User: The target is a Holliday junction resolvase: MEHDRTPQRTIMSTQQARNRRAGAEWETRLLHQLRDTGYDIERLHLNGKEDEGDLILTTGHKTYVIEAKAGQAHLAEFVKQASREARNYETHRNRENNSTIGLVVMKQRNKPWSEAYVVSTLNELLPHL

The starting design is an 82-residue minibinder: MSPLERAVLEAIAAVERGYEPFSGPILVFADDEDDSIYVVFDARGGRVESLEGAREIKDPAKRERKRRLLEEALREVREARA

In silico complex, binder last:
């Protein structure tokens, strides 16, 4: 923890800690709520390889890699991250390219978890239409 | 017509009027800097409102580029249904 409370550094450090905690809390809430609803959802584990995202959701014959985001929306960065993570998941498990769908699930401030927005790109979705 | 195709058509109409789309069951919008087409929807099928609010597209060149990207997207969505 930082001990010095200079205005600028303290604000940036406090905001970074708040953002990190909010992200961790959102990921855990999504996991528990979706699991309680009956979905096959699990936390992804990094095995010394490239990041595969936060959660993996399996529904019937579809597989989704989820990046859980809270706080300020940075859509370009987030969707590129989710897409890369989906490709990493496929590679690590010898799955067909584009067989998984990378999604960003955005927490909406002051709204129930079930009102979260799902964000992707058309390129990510097209193989699955 | 699929909901995604309708959302792309609505995005084209909005851009032709000079605005980003505001709300709907699905939002589609183009980023003219990296040519991405973003798709936003509510996981439970509710309505989505713009994360950035209603934005006028003041630059005609940006508007035309977004329109072209969305028309390409429309073609791709239609072809995926075939």
């Amino acid at each position: 923890m930082e001990h010095d409370r200079t205005p600028q550094r303290t604000i940036m450090s406090t905001q970074q800690a708040r953002n990190r905690r909010a992200g961790a809390e959102w990921e855990t809430r999504l996991l528990h709520q979706l699991r309680d609803t009956g979905y096959d959802i699990e936390r992804l584990h990094l095995n010394g390889k490239e990041d595969e995202g936060d959660l993996i959701l399996t529904t019937g014959h579809k597989t989704y890699v989820i990046e859980a985001k809270a706080g300020q929306a940075h859509l370009a960065e987030f969707v590129k991250q989710a897409s890369r993570e989906a490709r990493n998941y496929e590679t690590h498990r010898n799955r067909e390219n584009n067989s998984t769908i990378g999604l960003v699930v955005m927490k909406q401030r002051n709204k129930p978890w079930s009102e979260a927005y799902v964000v992707s790109t058309l390129n990510e979705l097209l193989p699955h239409l | 017509m699929s909901p995604l195709e309708r959302a792309v058509l609505e995005a084209i109409a909005a851009v032709e009027r000079g605005y980003e789309p505001f709300s709907g069951p699905i939002l589609v919008f183009a980023d003219d800097e990296d040519d991405s087409i973003y798709v936003v929807f509510d996981a439970r099928g509710g309505r989505v409102e713009s994360l950035e609010g209603a934005r006028e597209i003041k630059d005609p060149a940006k508007r035309e580029r977004k329109r072209r990207l969305l028309e390409e997207a429309l073609r791709e969505v239609r072809e995926a249904r075939a």

How does it sit on the target?

Reply: Every structure and binding effect described here is predicted by computation, not measured. The binder's second strand pairs with a target strand, with backbone hydrogen bonds from binder I37, V39 and F41 to target L122, S120 and V118, respectively. On one side, binder F29, Y38, V40, V48 and L51 cover a patch that includes target L75 and Y117. On the other, the binder's helices meet target L122, L126 and L129.

User: What does Y38F do?

Reply: Binder Y38, on the pairing strand, lies against target L75, A76 and V79. The variant ranks about level with the start, which remains the working design. Phenylalanine keeps those contacts and adds target T121, suggesting that the hydroxyl is dispensable.

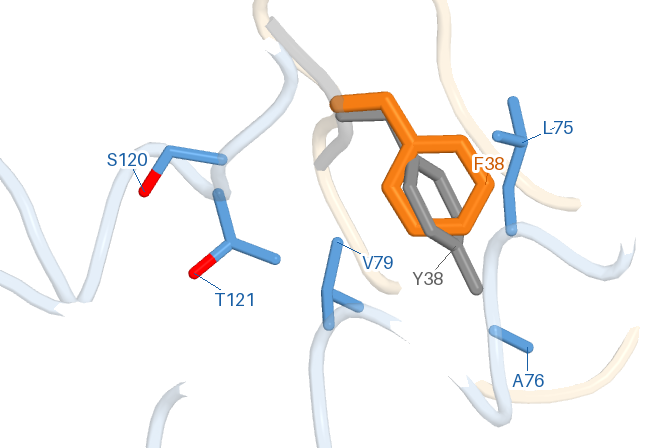
Y38F beside target L75, A76, V79 and T121, with the old side chain gray, the new one orange and target residues blue. Each close-up shows one of several predicted models, with close polar atoms joined by dashes; a bond that most other predictions lack is treated as absent in the text.

User: What about R81L?

Reply: Binder R81, at the end of the second helix, has no stable contact with the target. The mutation is expected to enhance affinity and joins the working design. Leucine only grazes target L129, so it may extend the hydrophobic edge of the interface, though that contact is thin evidence.

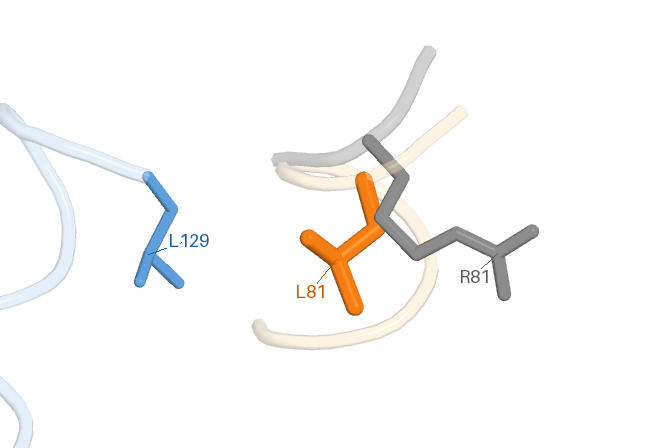
R81L near target L129.

User: And D42T?

Reply: Binder D42 ends the pairing strand, brushing target E115, A116 and Y117. This variant is predicted to bind more tightly and becomes the working design. Threonine rests against target E115 and Y117, while binder A43 gains contacts with target W113 and S114, including a backbone hydrogen bond to S114. A strand-favoring residue probably steadies this segment, and removing a negative charge beside target E115 may also help.

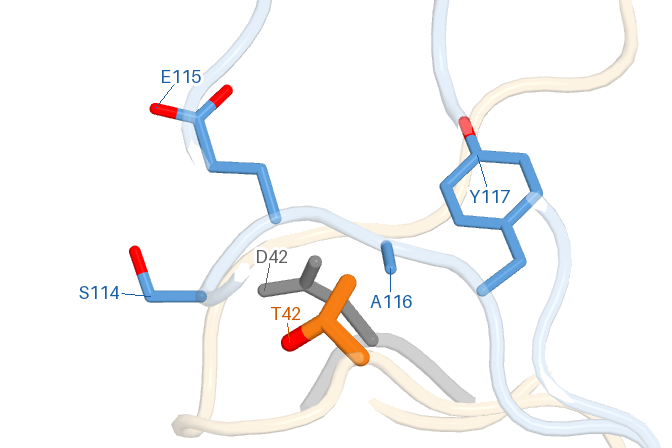
D42T with target S114, E115, A116 and Y117.

User: How does A73N fare?

Reply: Binder A73, in the second helix, makes light contact with target L122. The variant ranks far lower than the working design. Asparagine finds no stable partner, the binder shifts, and binder T42 and A43 lose contacts around target W113 to E115. A larger, polar group probably fits poorly where the helix approaches the target.

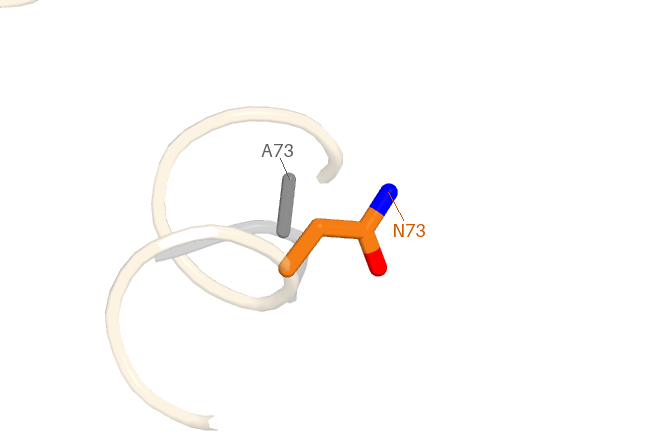
A73N, with the old binder overlaid on the new pose and no target residue near enough to draw.

User: What happens with V39A?

Reply: Binder V39 bonds through its backbone to target S120 and nestles against L122 and L125. Alanine is predicted to bind more weakly, so valine stays. The backbone bond survives, but both leucine contacts vanish, and binder A43 loses its contact with target W113 and its bond to S114. A methyl group seems too small for this space.

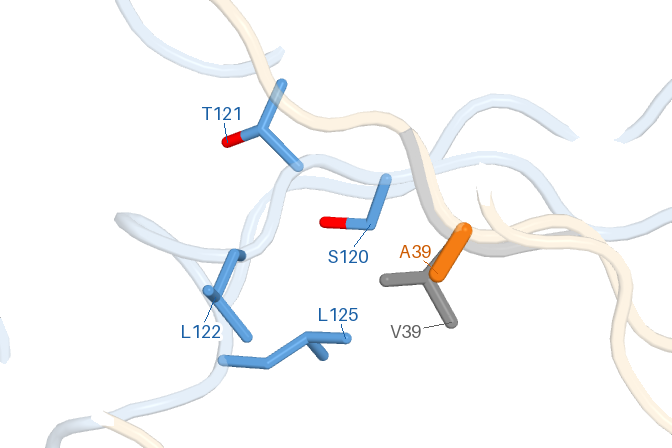
V39A with target S120, T121, L122 and L125.

User: And V39L + R44Y + A80I?

Reply: Binder V39 meets target L122 and L125, loop residue R44 touches target W113 and bonds to S114, and helical A80 meets target L129. Predicted affinity is essentially unchanged, and none is kept. L39 adds target T121, I80 adds target L126, and Y44 touches target S114 and E115 without the backbone bond. Losses elsewhere, including binder L4 against target L129 and binder Y38 against target L75, may offset the gains.

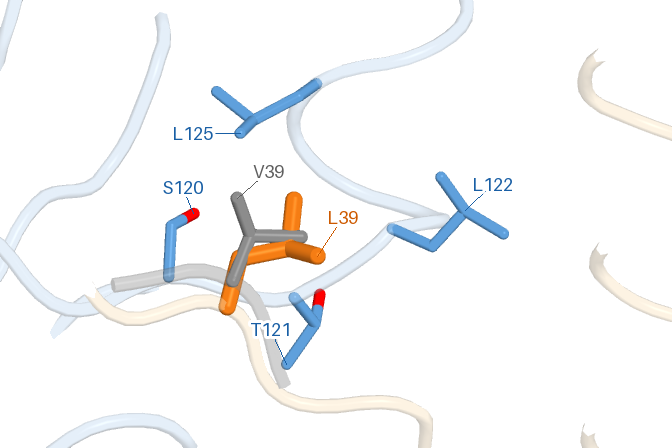
V39L with target S120, T121, L122 and L125.

User: What about V39T + V40W + F41L?

Reply: These span the middle of the pairing strand, where binder V39 contacts target L122 and L125, V40 contacts target Y117 and V119, and F41 contacts target V118. The calculation strongly disfavors the variant, and it is dropped. There is no reliable placement from which to read contacts. Tryptophan may crowd the interface, or threonine may bury a hydroxyl among leucines, but the effects cannot be separated.

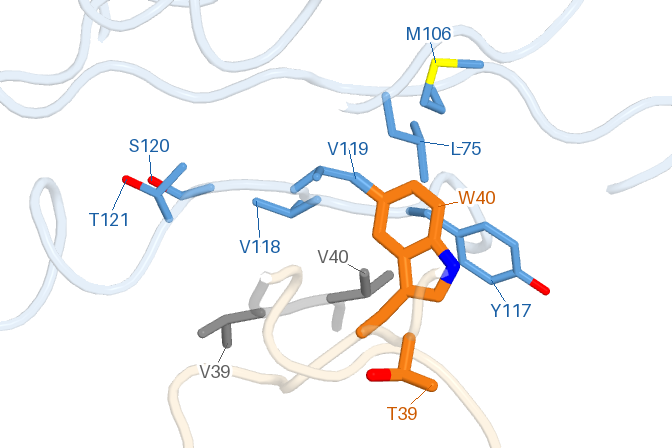
V40W and V39T with target L75, M106 and Y117 through T121.

User: How about R44A + R75E + E76L?

Reply: Binder R44 touches target W113 and S114. In the binder's second helix, R75 has no lasting target contact and E76 meets target L126. The variant ranks about the same, so the working design stands. A44 keeps the backbone bond to target S114, E75 stays clear of the target, and L76 still meets L126. Binder A43 loses its contact with target W113 and its bond to S114, at no evident net cost.

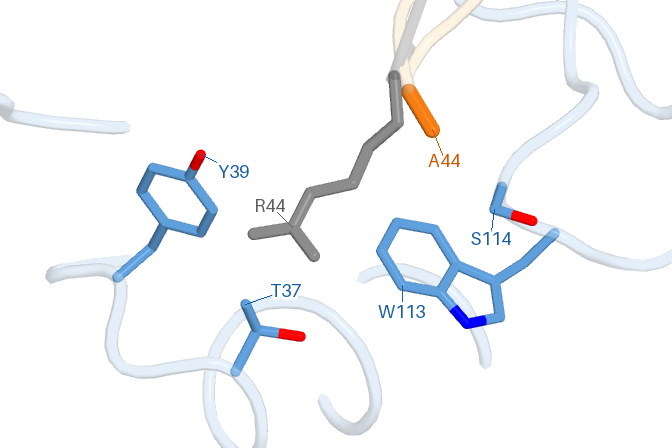
R44A with target T37, Y39, W113 and S114.

User: What does F41Y do?

Reply: Binder F41 holds target V118 through both backbone and side chain. The calculation has no real preference, and phenylalanine stays. Tyrosine preserves both interactions, so its hydroxyl appears to be tolerated without contributing.

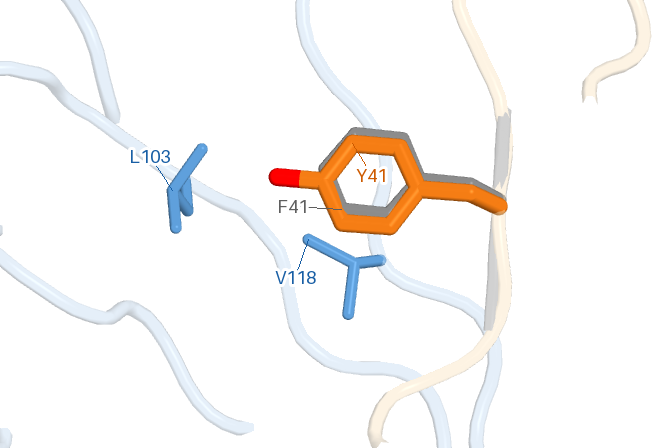
F41Y with target L103 and V118.

User: And I37P + T42D + L69R?

Reply: Binder I37 touches and hydrogen-bonds to target L122, T42 contacts target E115 and Y117, and L69, in the binder's second helix, has no consistent target partner. The combination is expected to reduce affinity sharply and is set aside. Its position on the target is uncertain, so any explanation is inference. Proline lacks the amide hydrogen used in strand pairing, aspartate reverses a favored mutation, and arginine could disturb the binder's own packing.

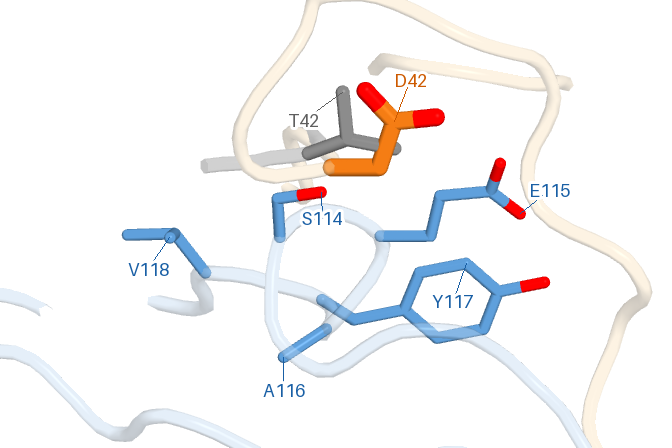
T42D with target S114 through V118.

User: What about Y38M + V48M + E76M?

Reply: In the working design, binder Y38 touches target L75, A76, V79 and T121, loop residue V48 touches target Y117, and E76 touches target L126. The ranking hardly moves, and nothing is carried forward. M38 contacts target L75 and V119, the other methionines keep their predecessors' partners, and binder E49 loses its hydrogen bond to target Y117. Flexible nonpolar side chains seem to be adequate substitutes here.

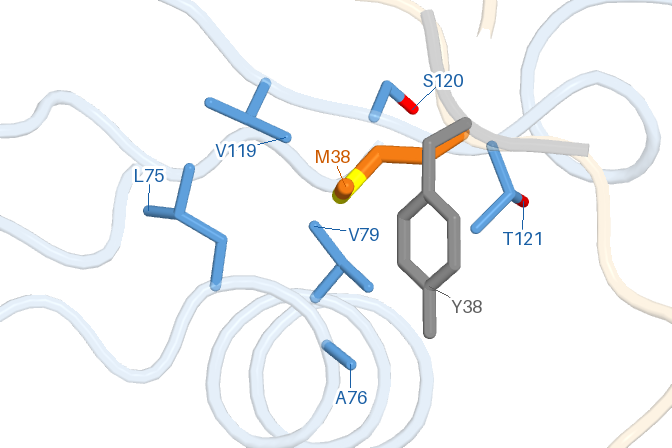
Y38M with target L75, A76, V79 and V119.

User: What does E76L do alone?

Reply: Binder E76 lies against target L126. The variant is predicted to bind about as tightly, so glutamate stays. Leucine keeps that contact, and binder F29 picks up target L75. Glutamate's methylene groups may already supply what packing this site needs.

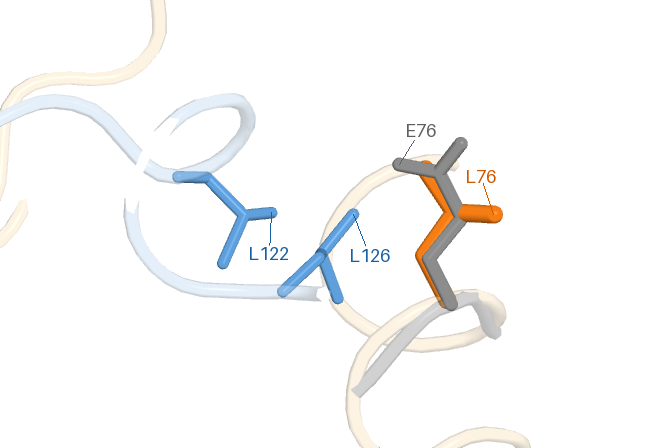
E76L with target L122 and L126.

User: And L4E + Y38R + R47V?

Reply: Binder L4, in the first helix, contacts target L129, Y38 covers the patch around target L75 and V79, and the binder's loop residue R47 skims target Y117. The variant ranks much lower and is not adopted. It cannot be placed on the target with confidence. Putting charges against two hydrophobic patches is a plausible cause, though no mutation is isolated.

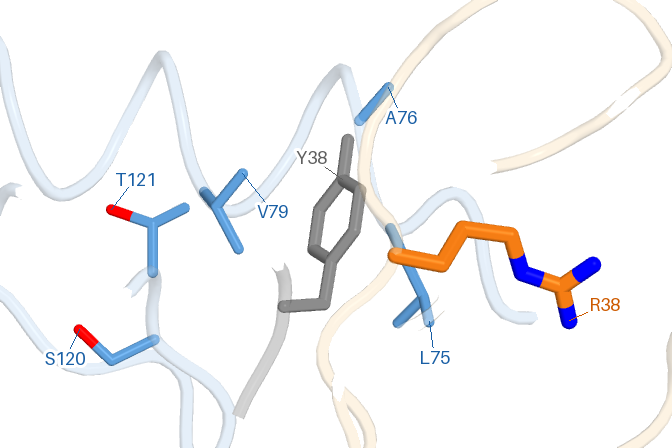
Y38R, overlaid on the earlier design's pose, with target L75, A76, V79 and T121.

User: How about S36T + A43L + R44N?

Reply: Binder S36, early in the pairing strand, has no stable target contact. In the loop after the strand, binder A43 and R44 both touch target W113 and S114 and bond to the S114 backbone, and A43 also bonds to target A116. The calculation favors this variant, which becomes the working design.

L43 reaches target V105, W113, S114, A116 and V118, keeping only the backbone bond to A116. T36 meets target T121, while N44 keeps its bond to target S114 and trades W113 for E115. Binder Y38 gives up packing against target A76 and T121 but hydrogen-bonds to the A76 backbone. Leucine filling a hydrophobic hollow is an attractive explanation, but the credit belongs to the three mutations together.

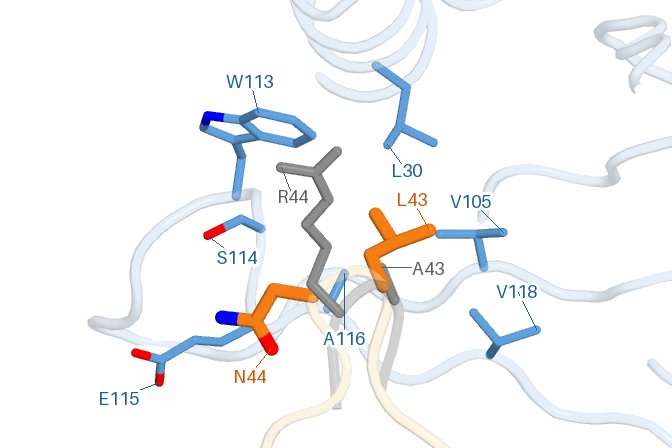
A43L and R44N with target V105, W113, S114, E115, A116 and V118.

User: What happens with E76S?

Reply: Binder E76 still contacts target L126. Expected affinity stays about level, and the mutation is not kept. Serine touches the same leucine, suggesting that neither length nor charge matters much here.

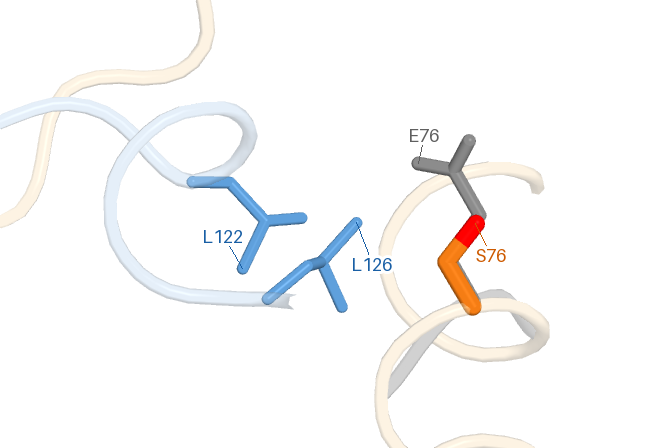
E76S with target L122 and L126.

User: And V39L by itself?

Reply: Binder V39 now touches target L125 and retains its backbone bond to S120. The variant ranks alongside the working design, which keeps valine. Leucine preserves both interactions and adds target T121 and L122. Given the result with alanine, the site seems to need some nonpolar bulk, with little reward beyond valine.

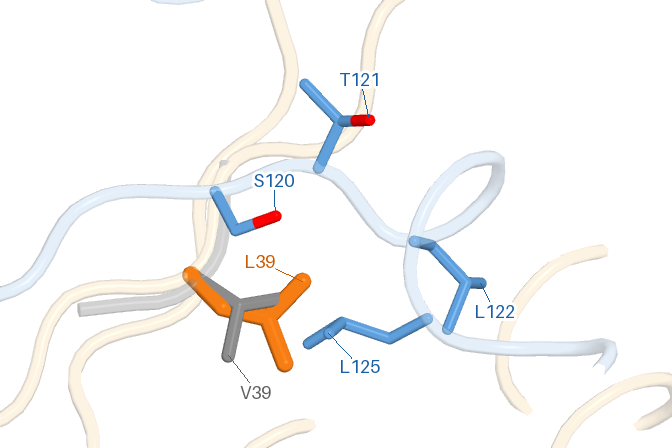
V39L beside target S120, T121, L122 and L125.

User: What about E76V?

Reply: Binder E76 has target L126 as its partner. Predicted binding is much the same, so the working design is unchanged. Valine maintains the contact, consistent with a permissive position at the rim of the interface.

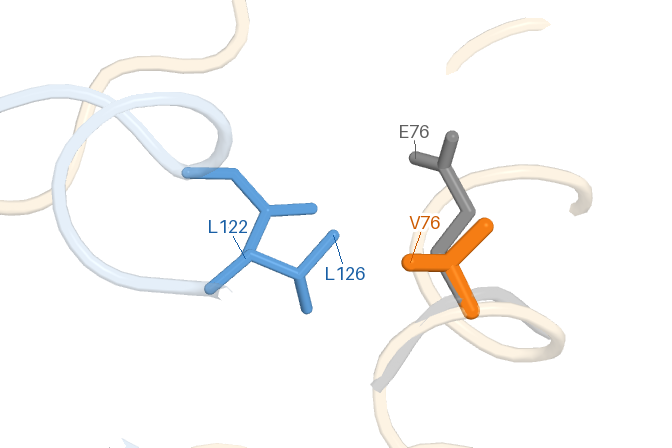
E76V with target L122 and L126.

User: Which design ranks highest overall?

Reply: The design carrying S36T + D42T + A43L + R44N + R81L ranks far above the start, and its interface is confidently predicted: MSPLERAVLEAIAAVERGYEPFSGPILVFADDEDDTIYVVFTLNGGRVESLEGAREIKDPAKRERKRRLLEEALREVREALA

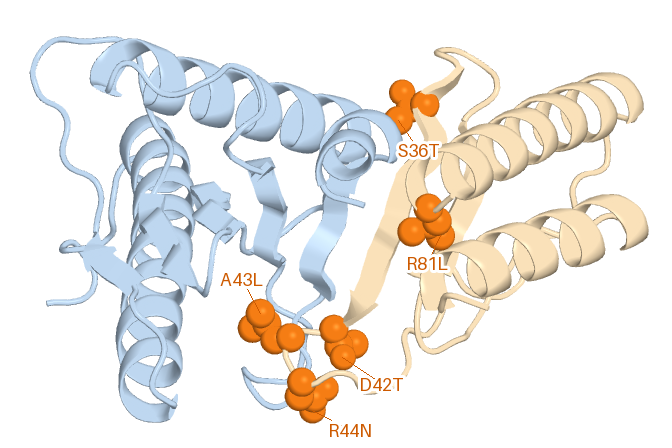
The whole final complex, with the target pale blue, the binder pale orange and side chains that differ from the start as orange spheres.

User: What does this target want from a binder?

Reply: The predictions favor a strand that pairs through binder I37, V39 and F41, flanked by nonpolar side chains. Binder position 39 suits valine or leucine, 38 and 41 accept phenylalanine or tyrosine, and V40 covers target Y117 and V119. Threonine is preferred to aspartate at 42. Leucine at 43, reaching toward target V105 and W113, is favored in company with T36 and N44. On the second helix, leucine is preferred to arginine at 81, near target L129, while position 76 tolerates varied side chains.

The predictions argue against shrinking binder V39 to alanine or replacing the small A73 with asparagine. Less certainly, because these mutations appear only in combinations, they discourage proline in the pairing strand, a very bulky residue at 40, and charges at 4 and 38, which face the target's hydrophobic patches.